User: What surface does this antibody Fv cover on its target, a DUF910 family protein from Bacillales?

Target: MKINSIYDIRQLLLRYHSVIYTRDPNADIILMEEELAMLKEAGLLEAKDYYACKLVLQAEQRRLEQNDQG

Starting Fv: VH: QVQLVQSGAEVKKPGASVKVSCKASGYNIIDALTNWVRQAPGQGLEWMGWIYLYYRKTNYAQKVQGRVTMTADTSTSTAYMDLRSLRSDDTAVYYCARRDPRSEVNAFDVWGQGTTVTVSS VL: DIVMTQTPLSLSVTPGQPASISCKSSQSLVDLEGTTYLYWYLQKPGQPPQLLIYKASNRFSGVPDRFSGSGSGTDFTLKISRVEAEDVGIYYCMQLLKLPYTFGQGTKVEIK

Computed backbone of the complex, before any changes:
């Protein structure tokens, strides 16, 4: 599975009936990471895909932090 | 007092089905995986599959794929394993076991007492 | 499938003496984040398995400190520093890294 964007993560989570949209993008990132970690720990998500998701979330978090500073 | 209590022993003929129950107390069965593991007489442990209600998913070992169905009833806090088309080599003790992926332990940490299923030829 | 191989398959131990059980996996049990998915269980006669060690080296709640786990990658060891009568049973290693989840063949520990 190719994981390059927040959209890809949302599509992944939809397979598990998980919809994360709170109108707060920082809260959404936190909730997404928590859900992805649970999927990985339950054996539903391979470690490589989990790591790819983490990189996307980290990049988005940095983007949001730069906008807040700016 | 987390506990798993299983249904009683069963004697079946080849070709029949068996449904083993596993009643959970002390936790919410939606929040953890219920795994099924069997042990033939004098043999080791064999994982059969799991059900995870939180994500509405099941996973079955290849060896029993097509013959097993794992379900649960949240109103009674009970998981079920239904094994069909029984053969003599299905004779075993069947265990349910909890795995909580939110726990740092993240292991089969609570086991039922086991259910003996004998398939007589 | 990840094959789990235990040695020895049987041990007869004088009470108070140490015991050591080896478990080797056909693939590394360490994930990309450094977590090791190797577990040890004891099945006492007539009982279900009970968890002893999680994630290779951590004692589960209520497990005596005479039990210790070590190893990484593919080679793991369970040690009992002084075997007691209550330690009799079959010891299994198990991996939870990849489906299907698999157990070693078991090591029977007896008192002589």
């Amino acid at each position: 599975m190719k994981i390059n964007s927040i959209y890809d993560i949302r599509q992944l989570l939809l397979r598990y009936h998980s919809v994360i949209y709170t109108r707060d993008p920082n809260a959404d990132i936190i909730l997404m990471e928590e859900e992805l970690a649970m999927l990985k720990e339950a054996g539903l998500l391979e470690a490589k895909d989990y790591y790819a998701c983490k990189l996307v979330l980290q990049a988005e978090q940095r983007r949001l932090e730069q906008n807040d500073q700016g | 007092q987390v506990q798993l209590v299983q249904s009683g022993a069963e004697v079946k003929k080849p070709g029949a089905s068996v449904k083993v129950s596993c009643k959970a107390s002390g936790y919410n069965i939606i929040d953890a995986l219920t795994n099924w593991v069997r042990q033939a007489p004098g043999q080791g442990l064999e994982w059969m599959g799991w059900i995870y209600l939180y994500y509405r998913k099941t996973n079955y070992a290849q060896k029993v794929q097509g013959r097993v169905t794992m379900t649960a009833d949240t109103s009674t806090s009970t998981a079920y394993m239904d094994l069909r088309s029984l053969r003599s080599d299905d004779t075993a003790v069947y265990y349910c076991a909890r795995r909580d992926p939110r726990s740092e332990v993240n292991a089969f940490d609570v086991w039922g007492q086991g259910t003996t299923v004998t398939v007589s030829s | 499938d990840i094959v789990m191989t235990q040695t020895p398959l049987s041990l007869s131990v004088t009470p108070g003496q140490p015991a050591s059980i080896s478990c080797k996996s056909s693939q590394s049990l360490v994930d990309l984040e450094g977590t090791t998915y190797l577990y040890w269980y004891l099945q006492k006669p007539g009982q279900p398995p009970q968890l002893l060690i999680y994630k290779a080296s951590n004692r589960f709640s209520g497990v005596p400190d005479r039990f210790s786990g070590s190893g990484s990658g593919t080679d793991f060891t369970l040690k009992i520093s002084r075997v007691e009568a209550e330690d009799v049973g079959i010891y299994y290693c198990m991996q939870l890294l990849k489906l299907p989840y698999t157990f070693g063949q078991g090591t029977k520990v007896e008192i002589k």

Advisor: It covers a mostly helical patch, with nonpolar Met38, Leu39, Ala42 and Leu44 among charged Glu35, Lys40, Glu41 and Lys54. The structures and binding effects described here are computed, not measured. Numbering runs sequentially along each chain; antibody residues are marked heavy or light, and unmarked ones are the target's.

User: Heavy Lys57 touches Tyr16, and light Asp31 forms a salt bridge with Lys40. What happens with heavy lysine 57 to glutamine plus light aspartate 31 to glutamate?

Advisor: Predicted binding is stronger, making this candidate the running best. Heavy Gln57 touches both Tyr16 and Leu44; light Glu31 keeps the Lys40 bridge, while light Glu33 loses its own. The added packing may help, but neither mutation is tested alone.

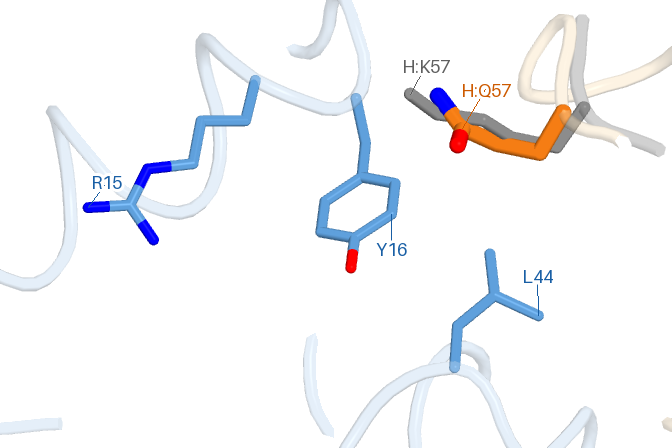
Heavy lysine 57 to glutamine, with the old side chain gray, the new one orange, and target Arg15, Tyr16 and Leu44 blue. Here and below, any dashes link polar atoms that lie close in one sampled model; the text counts only contacts that most of the models share.

User: Heavy Tyr55 contacts Tyr16, Met38, Leu39 and Leu44 and hydrogen-bonds to Glu35. What about heavy tyrosine 55 to phenylalanine?

Advisor: This candidate is more likely to bind, by the model, and becomes the running best. The ring keeps Tyr16, Met38 and Leu39, while heavy Tyr54 takes over bonding to Glu35. This largely nonpolar spot seems to prefer a ring without the hydroxyl.

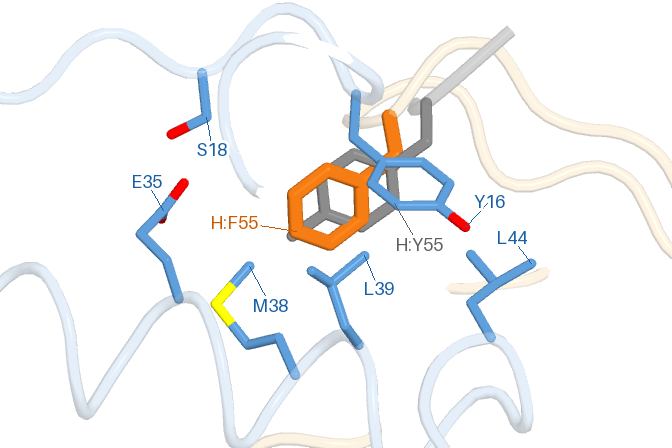
Heavy tyrosine 55 to phenylalanine, with Tyr16, Glu35, Met38 and Leu39.

User: And heavy tyrosine 52 to alanine with heavy proline 101 to isoleucine? The original residues touch Ala42 and Glu41, respectively.

Advisor: Predicted binding weakens. Heavy Ala52 has no stable contact, while heavy Ile101 reaches Met38 and Glu41. Losing the ring over Ala42 may outweigh that gain, though either mutation could be responsible.

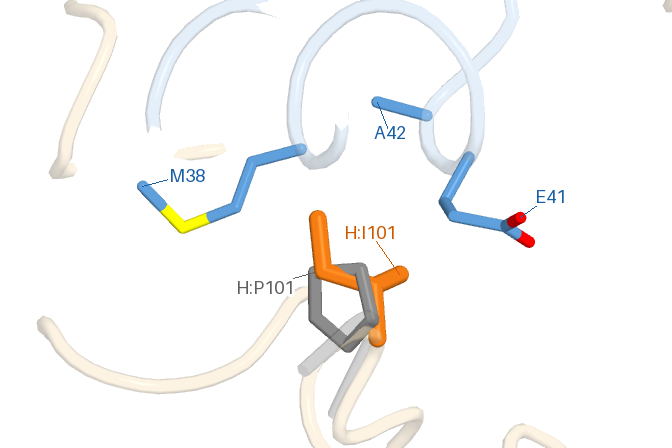
Heavy proline 101 to isoleucine, with Met38, Glu41 and Ala42.

User: Light Glu31 pairs with Lys40, and light Glu33 with Lys54. How does light glutamate 31 to tyrosine with light glutamate 33 to leucine fare?

Advisor: By the model, it is far less likely to bind. Light Tyr31 rests against Lys40 and Ala47, light Leu33 meets Tyr51, and light Leu32 loses Lys48. Removing both acids probably leaves the target's lysines without countercharges.

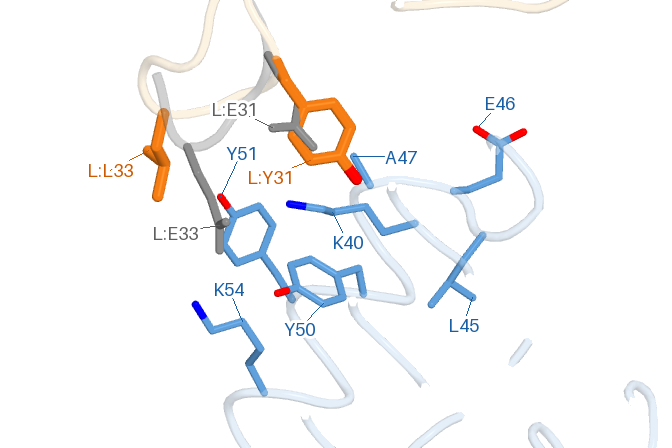
Light glutamate 31 to tyrosine and glutamate 33 to leucine, with Lys40, Ala47, Tyr51 and Lys54.

User: Heavy Tyr54 hydrogen-bonds to Glu35 and touches Met38; light Tyr101 bonds to Ala42's backbone. What about heavy tyrosine 54 to alanine plus light tyrosine 101 to phenylalanine?

Advisor: Predicted binding is much weaker. Heavy Ala54 holds no lasting contact, and light Phe101 only grazes Ala42. The lost hydrogen bonds and packing probably matter, but each mutation's share is unclear.

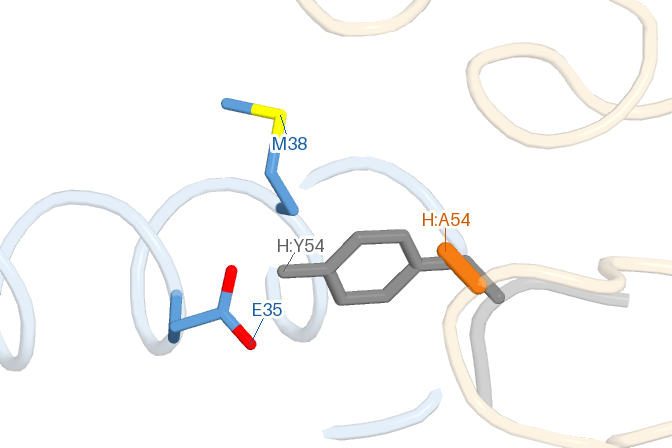
Heavy tyrosine 54 to alanine, with Glu35 and Met38.

User: Light Tyr37 lies against Glu41 and hydrogen-bonds to it. What does light tyrosine 37 to valine do?

Advisor: It makes binding less likely, by the model. Valine has no steady contact, and light Glu31 sits near the similarly charged Glu41. The position apparently needs reach, and perhaps a hydrogen-bond donor.

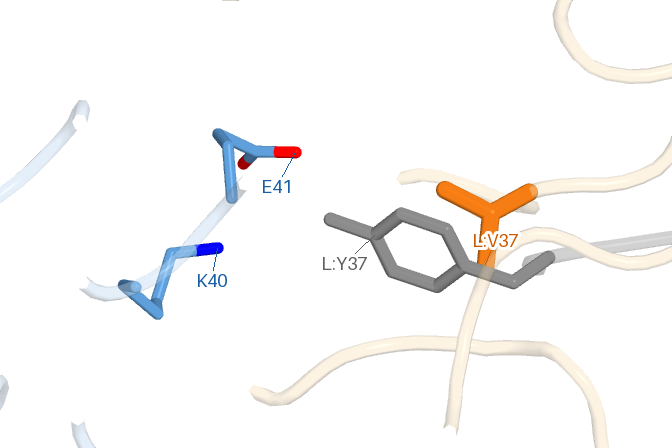
Light tyrosine 37 to valine, with Lys40 and Glu41.

User: What about heavy tyrosine 54 to glutamate, replacing the ring against Glu35 and Met38?

Advisor: Predicted binding falls sharply. Heavy Glu54 lies close to Glu35, probably trading a hydrogen bond for repulsion. Elsewhere, light Glu33 loses Lys54 and light Tyr37 loses Glu41.

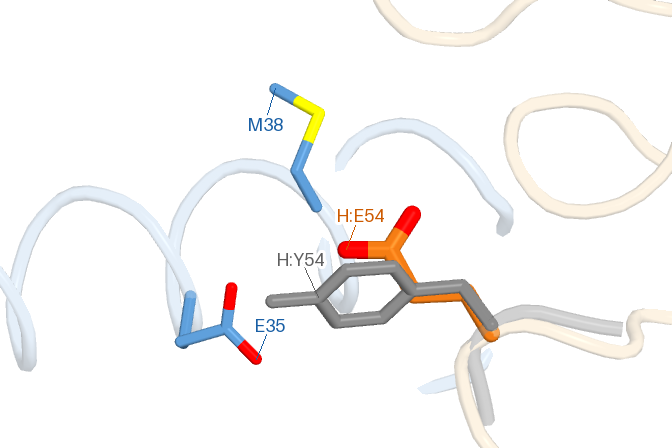
Heavy tyrosine 54 to glutamate, with Glu35 and Met38.

User: Heavy Trp50 touches Ala42 and Leu44, and light Tyr101 bonds to Ala42's backbone. How about heavy tryptophan 50 to leucine with light tyrosine 101 to tryptophan?

Advisor: Stronger predicted binding makes this the running best. Heavy Leu50 has no stable target contact, and light Trp101 settles against Gly43. Heavy Tyr52 gains Leu44, while heavy Arg99 and heavy Pro101 gain Ala42. Relocating the bulky ring may let these neighbors fit better, though the credit belongs to the pair.

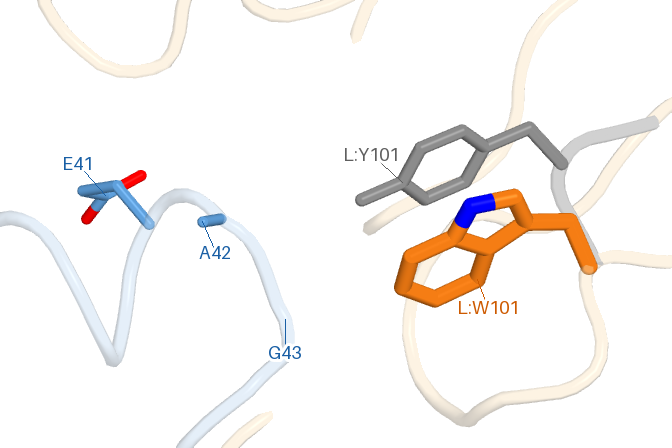
Light tyrosine 101 to tryptophan, with Glu41, Ala42 and Gly43.

User: Heavy Leu33 touches Ala42, and light Tyr37 bonds to Glu41. What follows from heavy leucine 33 to arginine plus light tyrosine 37 to phenylalanine?

Advisor: The candidate is far less likely to bind, by the model. Its placement is too uncertain to assign contacts. A bulky charge beside Ala42 and the missing hydroxyl are both plausible causes.

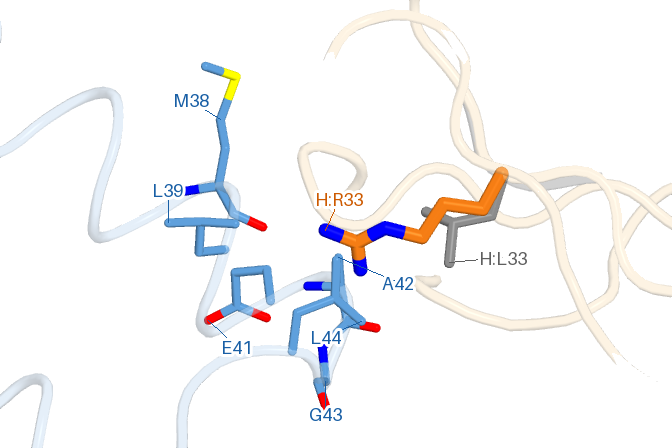
Heavy leucine 33 to arginine, overlaid on the earlier design's pose, with Met38, Glu41, Ala42 and Leu44.

User: Heavy Asn106 hydrogen-bonds to Glu41's side chain and backbone. And heavy asparagine 106 to serine?

Advisor: Predicted binding is about the same, so asparagine stays. Serine keeps the side-chain bond, and heavy Arg99 gains a salt bridge to Glu41 but loses its bond to Ala42. Gains and losses may cancel.

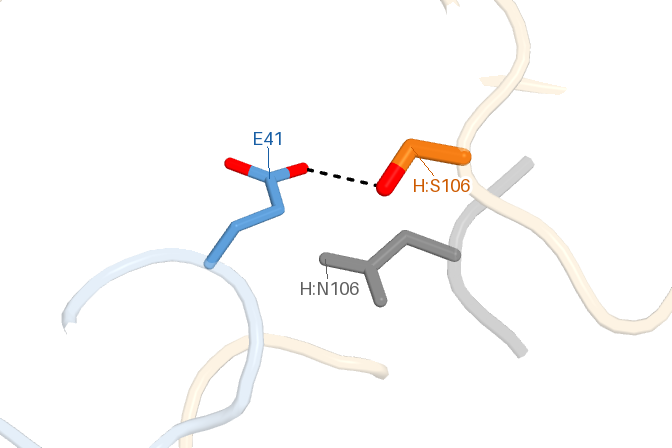
Heavy asparagine 106 to serine, with Glu41.

User: Heavy Phe55 contacts Tyr16, Glu35, Met38 and Leu39; heavy Arg56 touches His17. What about heavy phenylalanine 55 to lysine with heavy arginine 56 to asparagine?

Advisor: The pair greatly weakens predicted binding. Heavy Lys55 pairs with Glu35, bonds to Ser18 and touches Leu39, while heavy Asn56 just brushes His17. Heavy Tyr54 also loses its contacts, so the new polar links seem a poor substitute for aromatic packing.

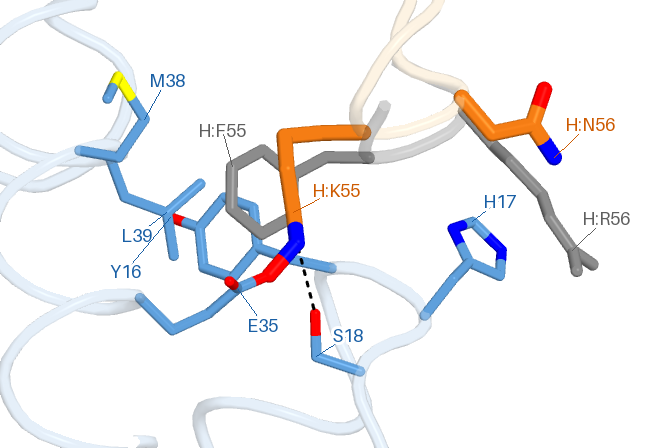
Heavy phenylalanine 55 to lysine and arginine 56 to asparagine, with His17, Ser18, Glu35 and Leu39.

User: How does heavy tyrosine 54 to leucine fare, at the position touching Glu35 and Met38?

Advisor: Binding is less likely, by the model. Leucine keeps Met38 but loses Glu35, suggesting that nonpolar bulk does only part of tyrosine's job.

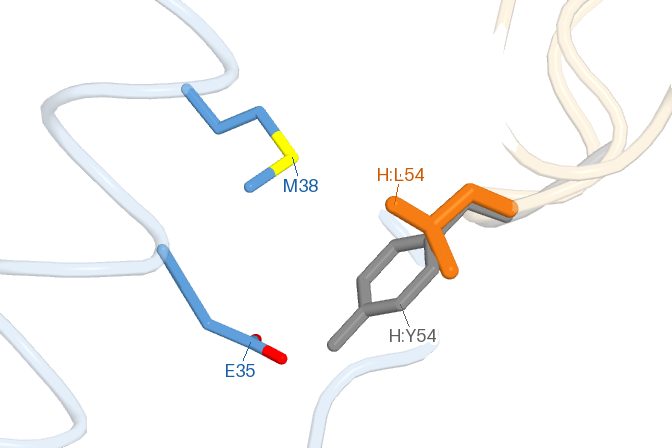
Heavy tyrosine 54 to leucine, with Glu35 and Met38.

User: Heavy Ile29 has no lasting target contact, and light Glu33 now bridges Lys40 and Lys54. What about heavy isoleucine 29 to phenylalanine plus light glutamate 33 to aspartate?

Advisor: Predicted binding hardly changes, and neither is kept. Heavy Phe29 gains no contact; light Asp33 retains Lys40, loses Lys54 and approaches Glu41. These contacts do not explain why there is no clear cost.

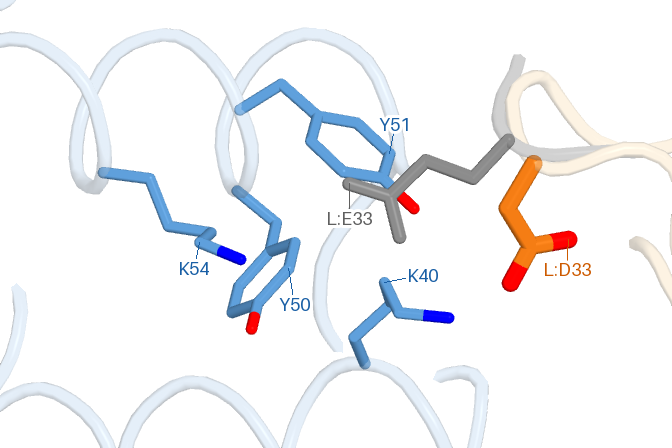
Light glutamate 33 to aspartate, with Lys40 and Lys54.

User: Light Glu31 pairs with Lys40. What does light glutamate 31 to isoleucine do?

Advisor: The candidate is about as likely to bind, by the model, so the running best stands. Isoleucine touches Ala47, and light Glu33 adds a hydrogen bond to Tyr51. This acid seems dispensable while light Glu33 remains.

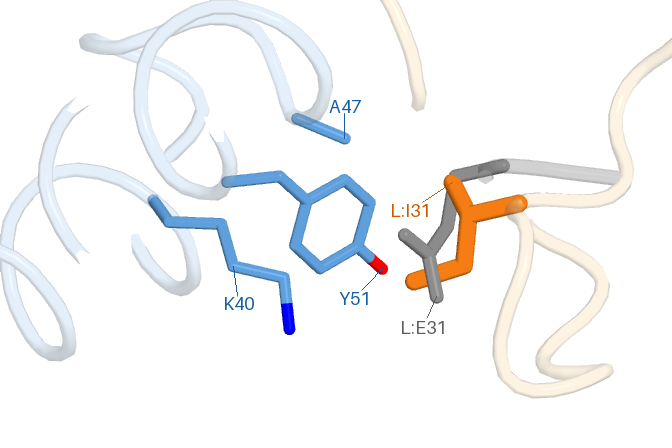
Light glutamate 31 to isoleucine, with Lys40, Ala47 and Tyr51.

User: Heavy Leu33 meets Ala42, and heavy Tyr54 meets Glu35 and Met38. And heavy leucine 33 to phenylalanine with heavy tyrosine 54 to histidine?

Advisor: Predicted binding is far weaker. Both replacements keep those contacts, but heavy Tyr52 and heavy Arg99 lose Ala42. Phenylalanine may crowd that spot, or histidine may replace tyrosine poorly.

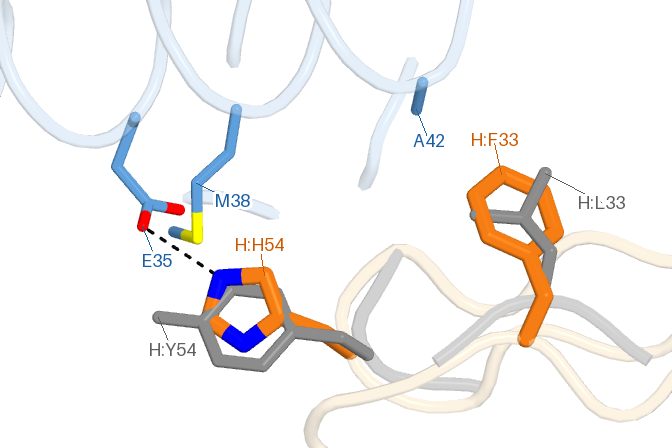
Heavy leucine 33 to phenylalanine and tyrosine 54 to histidine, with Glu35, Met38 and Ala42.

User: Heavy Arg56 rests against His17. What about heavy arginine 56 to lysine?

Advisor: Predicted binding is essentially unchanged, and arginine stays. Lysine also touches His17, so either long, basic side chain seems to serve.

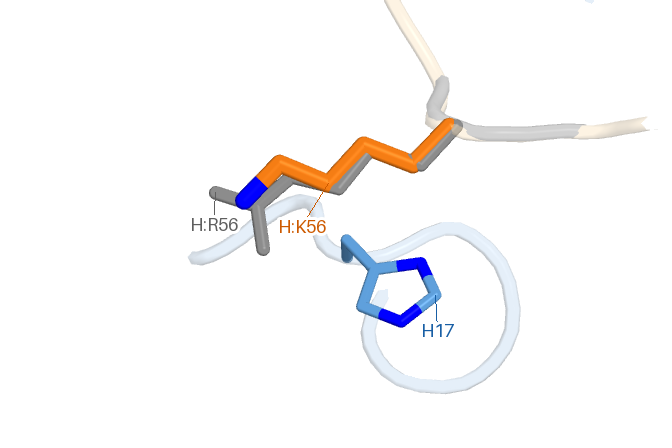
Heavy arginine 56 to lysine, with His17.

User: Which candidate is best overall?

Advisor: The one combining heavy Leu50, Phe55 and Gln57 with light Glu31 and Trp101. Its predicted binding is far stronger than the starting Fv's, and its interface is modelled with confidence.

Its sequence: VH: QVQLVQSGAEVKKPGASVKVSCKASGYNIIDALTNWVRQAPGQGLEWMGLIYLYFRQTNYAQKVQGRVTMTADTSTSTAYMDLRSLRSDDTAVYYCARRDPRSEVNAFDVWGQGTTVTVSS VL: DIVMTQTPLSLSVTPGQPASISCKSSQSLVELEGTTYLYWYLQKPGQPPQLLIYKASNRFSGVPDRFSGSGSGTDFTLKISRVEAEDVGIYYCMQLLKLPWTFGQGTKVEIK

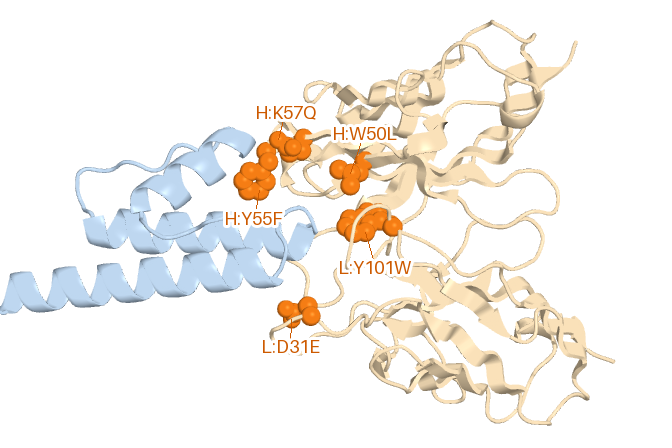
The final complex, with the target pale blue, the binder pale orange, and side chains differing from the start as orange spheres.

User: What does this target want from a binder?

Advisor: The predictions favor aromatic rings around Met38: heavy Tyr54, which also hydrogen-bonds to Glu35, and heavy Phe55. Around Ala42 and Gly43, they favor heavy Leu33 and Tyr52, with heavy Leu50 and light Trp101 as a pair. Glu41 suits hydrogen-bond donors such as light Tyr37 and heavy asparagine or serine 106, while Lys40 appears to need a nearby acid, which light position 33 supplies. Light position 31 and heavy position 56 allow some variation.

They disfavor an acid or aliphatic side chain at heavy position 54, a short one at light position 37, and removing both acids at light positions 31 and 33. Judging only from paired mutations, extra bulk at heavy position 33 and positive charge at heavy position 55 are also best avoided.